# Binder mutants against a RING-type E3 ubiquitin transferase

The target was a RING-type E3 ubiquitin transferase from Pentapetalae.

Target sequence: MEISLLEVLLKNISAFLQISKLEKTSSDPVQKYCLQKAEDILKLLKLILDTIVKSELASDEVLNKDFQELGQSVDELREIFENWQPLSSKVHFVSFELFL

Starting binder: DEERERERREADEVLAEIRRDALAVIADGPPHDPDLLARILGLLRRRFADARAEYDRAAADRGDEDSSTDALLRFYGRLIDFAARMAQ

All structures and effects below are unverified predictions from a structural model, not measurements.

## The loop and the helical face

The first mutant was H32F/A71G. Binder H32, in a loop, rested on target L57, while A71, in helix 3, grazed target I80. The pair was predicted to be deleterious. No reliable binding mode emerged, leaving the cause unclear.

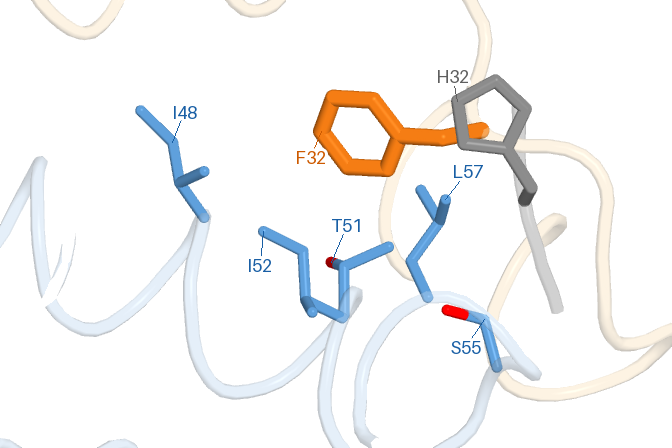
H32F near target I48, I52 and L57, with the old side chain gray, the new one orange and target residues blue. The close-ups each come from a single predicted structure, whose polar contacts are dashed; the text counts only contacts that most of the models share.

In R19F/R47F/L79I, binder R19 (helix 1) had brushed target L47, R47 (helix 2) had no lasting partner, and L79 (helix 3) had leaned on target L45. This was a predicted loss. The mutant could not be placed with confidence, and no single replacement could be blamed.

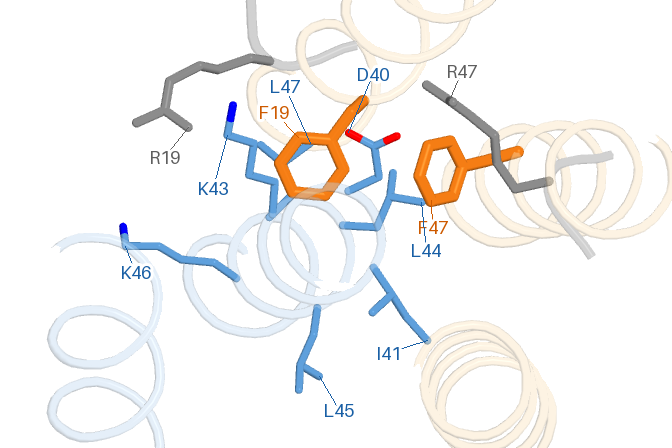
R19F and R47F, laid onto the parent's pose, near target I41, L44 and L47.

I26V/S68E/F75Y/R85Y changed binder I26, which skimmed target T51, and three helix 3 residues. S68 lay against target I80 and W84, F75 sat among target I41, L42, L45, S73, V74 and L77, and R85 formed a salt bridge with target D66. The set was predicted to be deleterious, with no dependable complex. Putting a charge and a hydroxyl into largely nonpolar sites may have been costly.

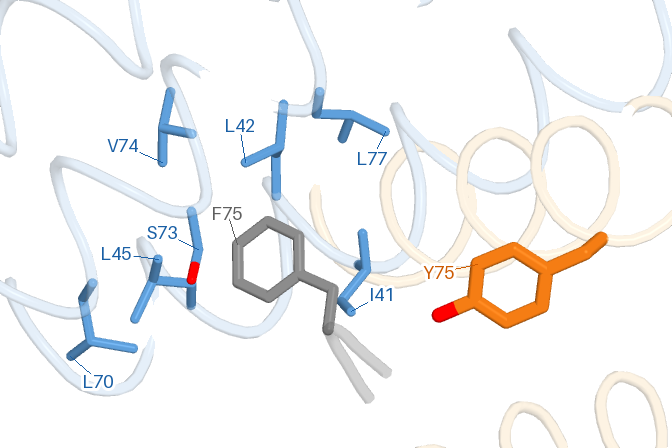
F75Y, laid onto the parent's pose, among target I41, L42, L45, V74 and L77.

A71G/L72Q/F75M altered binder A71 near target I80, F75 in its pocket, and L72, which lay against target C34, K37, A38 and L77. A loss was predicted, and the pose was uncertain. Polar glutamine and flexible methionine plausibly fitted these hydrophobic sites less well.

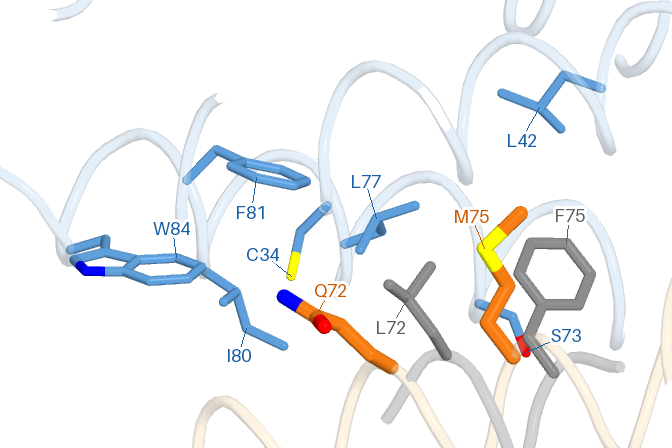
F75M and L72Q near target C34, L42 and L77.

A11V replaced a helix 1 alanine that had no steady partner on the target. It was predicted to be deleterious, and no convincing pose was found. The contacts did not explain why.

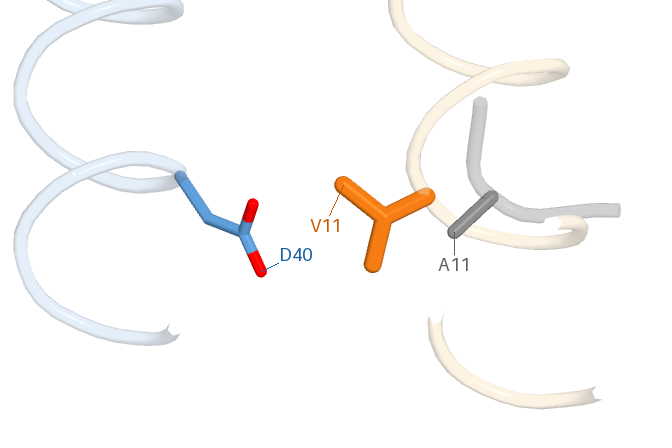
A11V near target D40.

## Helix 3 and its neighbors

In E54L/S68A/A83V, binder E54 (helix 2) had grazed target Y33, S68 had met target I80 and W84, and A83 had brushed target I48. The mutant was predicted to be beneficial and became the parent. In a shifted pose, L54 reached target L98, A68 kept target W84, and V83 remained marginal. Nonpolar replacements may have suited these hydrophobic partners, although none was isolated.

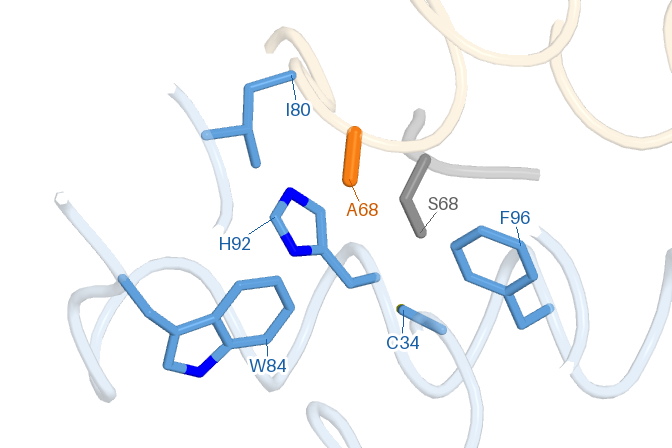
S68A near target I80 and W84.

A71Y/Y76M/M86V followed. Binder A71 lightly touched target E76, L77 and I80, Y76 lay on target I41 and F99, and M86 on target I48 and I52. The result was a predicted loss. Y71 hydrogen-bonded to target E76, M76 met target A38 and I41, and V86 met target I52 and L63. However, the pose moved, separating binder F75 from target I41 and binder R74 from target E76, which perhaps outweighed the additions.

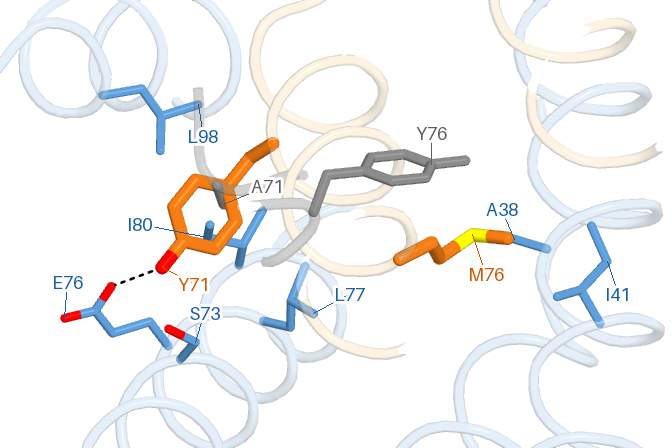
A71Y and Y76M near target A38, I41, E76 and L77.

V25T/A71V/F75R/F82M altered binder V25 against target T51, A71 near target L77, and two phenylalanines. F75 occupied its pocket, and F82 nestled among target L45, L49, L63, D66, F67 and L70. The mutant was predicted to be strongly deleterious and had no reliable pose. Burying arginine at position 75 was a likely contributor.

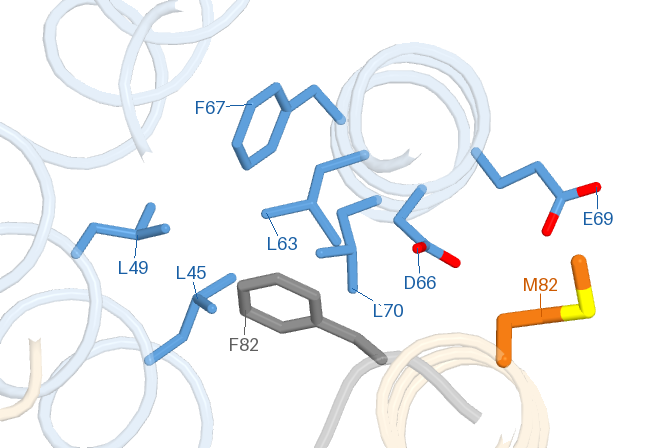
F82M, laid onto the parent's pose, among target L49, L63, F67 and L70.

In P30G/R78N, the binder's loop proline had no lasting contact. Binder R78 had hydrogen-bonded to target Q72, S73 and the E69 backbone, and formed a salt bridge with target E76. The pair was predicted to be deleterious. G30 stayed free, N78 kept only the bond to target S73, and a pose shift took binder L54 off target L98. The thinner polar network may have mattered.

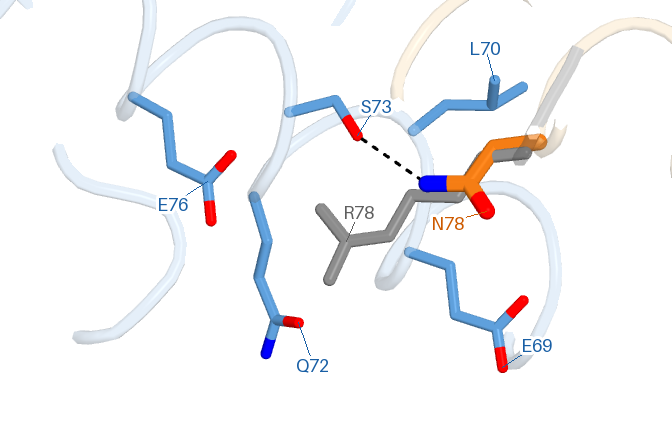
R78N near target E69, Q72, S73 and E76.

V14L/H32F/R78N paired the same R78 replacement with changes at binder V14, which had no target partner, and H32, which grazed target L57. This was a predicted gain, and all three were carried forward. L14 remained unengaged, but F32 settled onto target I48 and I52. In the shifted pose, N78 bonded to both target S73 and the E69 backbone and lay against target L70. H32F and R78N had each appeared in a losing mutant, so their value seemed to depend on context.

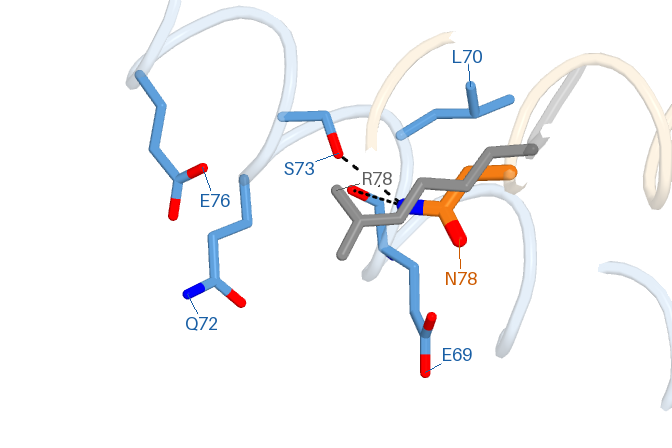
R78N beside target E69, L70 and S73.

## The pocket around target L42 and V74

Y55L/F75N/L79N changed binder Y55, which had no steady target contact, F75 in the pocket, and L79 against target L45 and L70. A large loss was predicted, with no trustworthy pose. The asparagines probably gave up hydrophobic burial without finding polar partners.

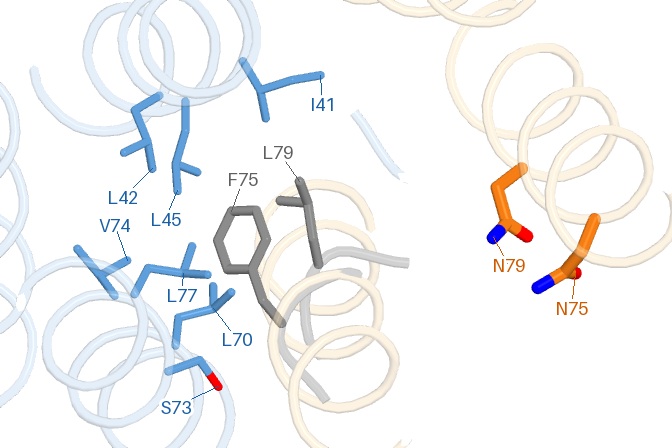
F75N and L79N, laid onto the parent's pose, near target L42, L45, L70 and V74.

In I26V/L73K/F75W/D81E, binder I26 had rested on target L47 and I48, L73 had no target partner, F75 had filled the pocket, and D81 had skimmed target D66. The set was predicted to be strongly deleterious, and its placement was unresolved. Tryptophan may have been too bulky, though the other replacements confounded that reading.

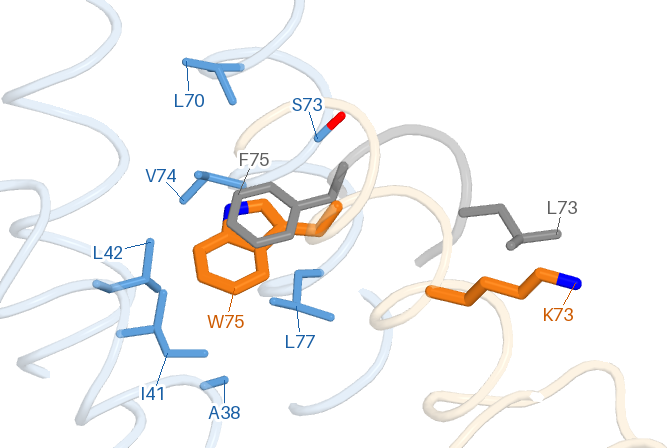
F75W and L73K near target I41, L42, V74 and L77.

A58V/A68P/F75A replaced the same phenylalanine along with binder A58, which brushed target V91, and A68, which brushed target I80 and H92. It produced a large predicted loss and no credible complex. Alanine would leave the pocket mostly empty, and proline could disturb helix 3.

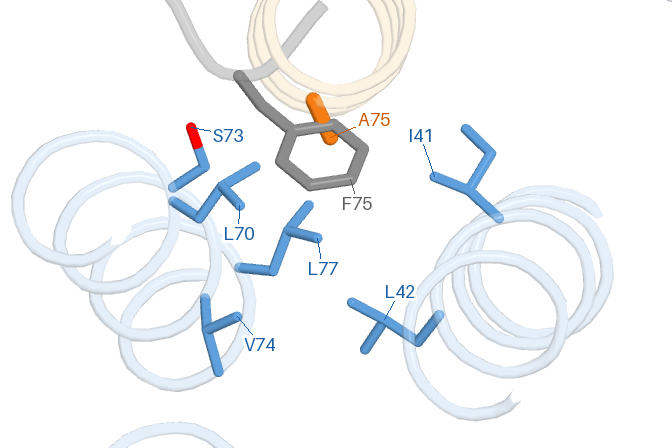
F75A among target I41, L42, L70, V74 and L77.

## The flank from target K37 to S55

R47Y replaced a binder arginine that sat close to the like-charged target K37. It was predicted to be beneficial and was kept. Y47 lay against target K37 and I41, although binder D66 lost a hydrogen bond to target H92. The tyrosine probably relieved repulsion while covering nonpolar surface, including the lysine's hydrocarbon stem.

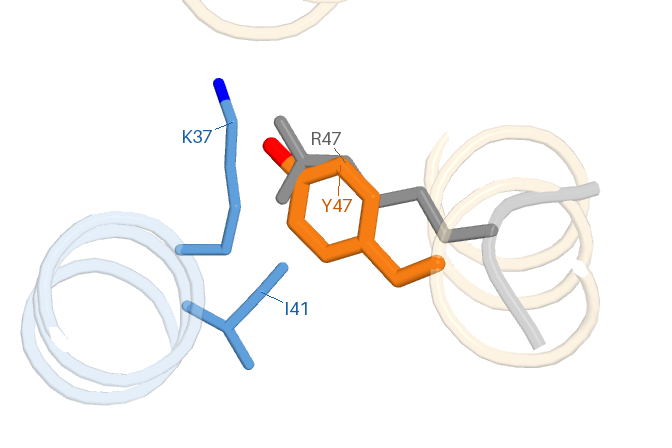
R47Y beside target K37 and I41, with the parent laid onto the new pose.

In A11V/I26L/P30G/D81T, binder A11 and D81 had no steady partners, I26 had contacted target L47, I48 and T51, and P30 target T51, S55 and L57. A gain was predicted, making this the parent. V11 met target D40, L26 met target T51, K54 and S55, G30 lost contact, and T81 grazed target D66. The pose shift also brought binder L15 onto target K43, L44 and L47. Closer engagement of helix 1 may explain the gain, even though A11V alone had been a predicted loss in the starting design.

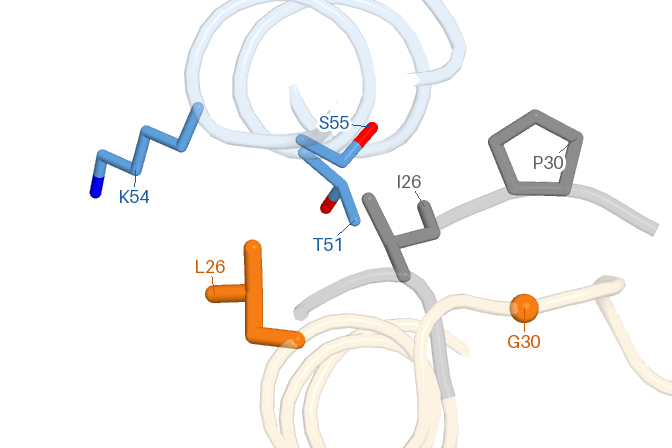
I26L and P30G near target T51, K54 and S55, with the parent laid onto the new pose.

Y47R/R57A/A71G changed binder Y47 on target K37 and I41, R57 on target S95, and A71, which brushed target L77 and I80. It was predicted to be neutral, and the parent was retained. R47 again faced the charge of target K37 but lay against that residue and target I41. A57 met target V91 and V94, and G71 kept the alanine's faint contacts. New interactions, including a salt bridge from binder E7 to target K37, may have offset the repulsion.

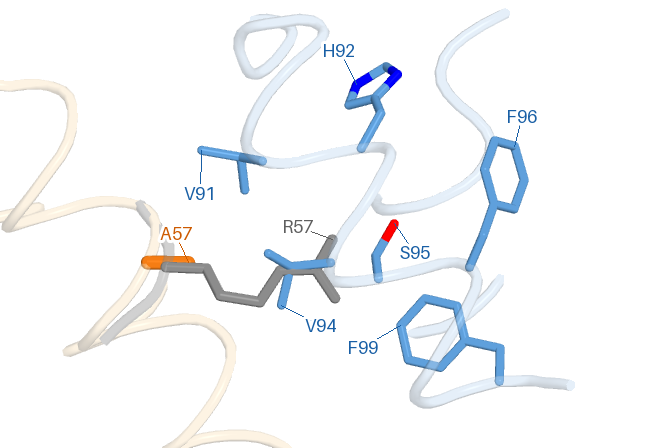
R57A near target V91, V94 and S95.

## Along helix 3, from target C34 to L63

In D66A/L79A, binder D66 had skimmed target L87, and L79 had rested on target L45 and L70. The pair was predicted to be beneficial and was carried forward. A66 made no lasting contact, and A79 only grazed target L70. The binder shifted, bringing its A22 and L23 onto target L47 while its L15 moved from target K43 and L44 to D40. A smaller residue at 79 perhaps allowed better seating, but the contacts gave no clear explanation.

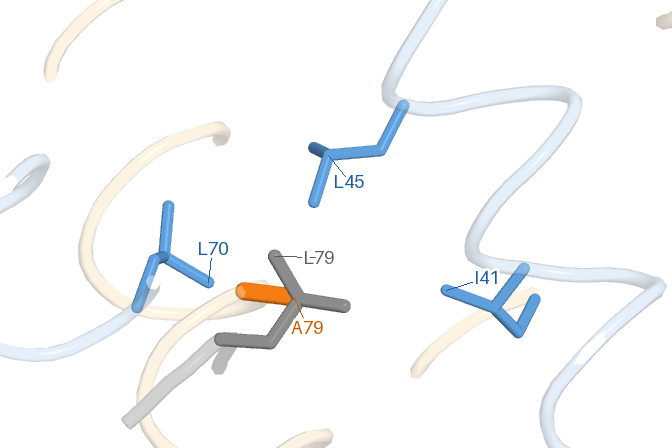
L79A near target I41, L45 and L70.

G29Y/L72I changed a binder loop glycine with no target partner and the leucine against target C34, A38 and L77. It was predicted to be strongly deleterious. Y29 found no partner, and I72 kept target C34 and L77 but lost A38. Isoleucine's branching near the backbone may have spoiled the fit, or the loop may have needed glycine's flexibility.

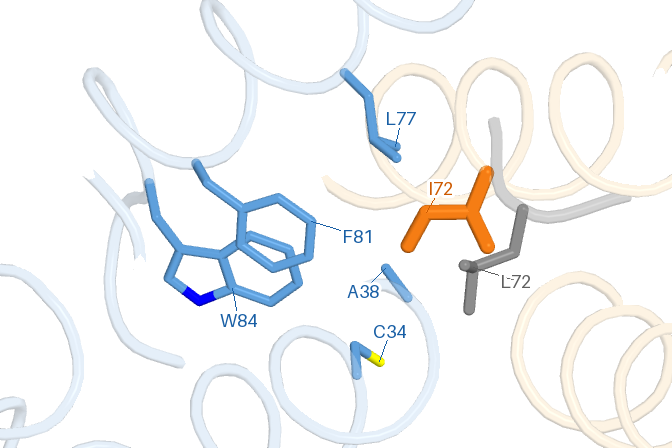
L72I near target C34, A38 and L77.

In L15F/L72G/F82I, binder L15 had touched target D40, L72 had held the same site, and F82 had spanned target L45, I48, L49, I52, L63, D66, F67 and L70. The outcome was a large predicted loss. F15 added target L44, but G72 merely brushed target L77, and I82 retained only target D66, F67 and L70. Underfilling both hydrophobic sites was the likely cost.

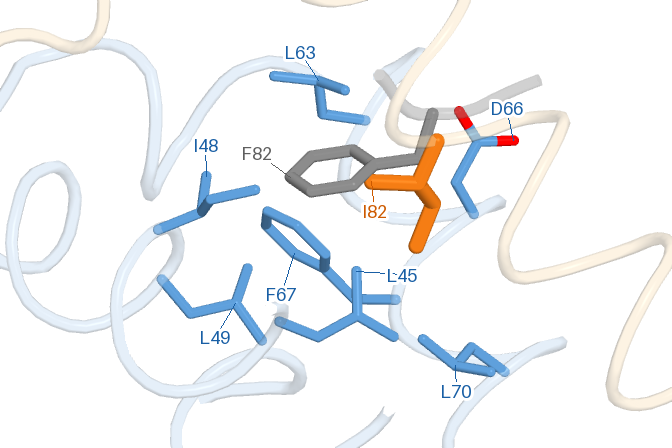
F82I near target L45, L49, L63, F67 and L70.

## What the predictions favor

The best design was the parent left by D66A/L79A. It had a confidently modelled interface and a large predicted gain over the start.

Final binder: DEERERERREVDELLAEIRRDALAVLADGGPFDPDLLARILGLLRRYFADARALYDRAAADRGDEASATDALLRFYGNAITFVARMAQ

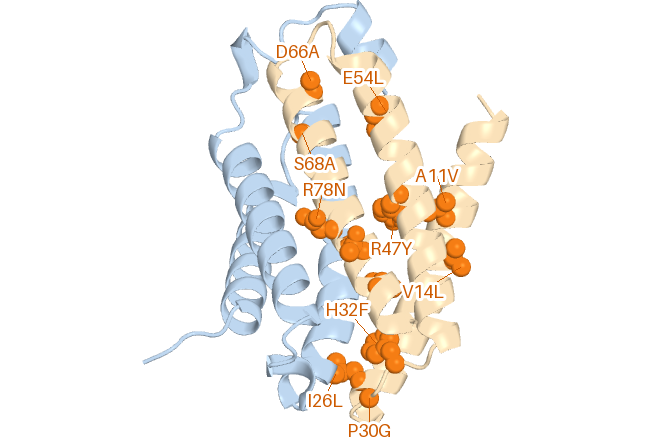
The whole final complex, with the target pale blue, the binder pale orange and side chains that differ from the start as orange spheres.

The predictions favored a hydrophobic stripe on binder helix 3: leucine at 72 against target C34, A38 and L77, phenylalanine at 75 in the pocket around target L42 and V74, and phenylalanine at 82 among target L49, L63 and F67. Every mutant that altered these positions was a predicted loss, though each also carried other replacements. Alanine was accommodated nearby at binder 68 and 79.

Around that stripe, the favored design placed binder Y47 by target K37 and I41, F32 on target I48 and T51, and nonpolar helix 1 residues along target L44 and L47. Polar binder residues had specific partners, with R74 pairing with target E76, N78 with target S73 and the E69 backbone, and R85 with target D66.

The predictions argued against polar, charged, smaller or bulkier replacements at the three hydrophobic anchors and, more tentatively, against an uncompensated positive charge beside target K37.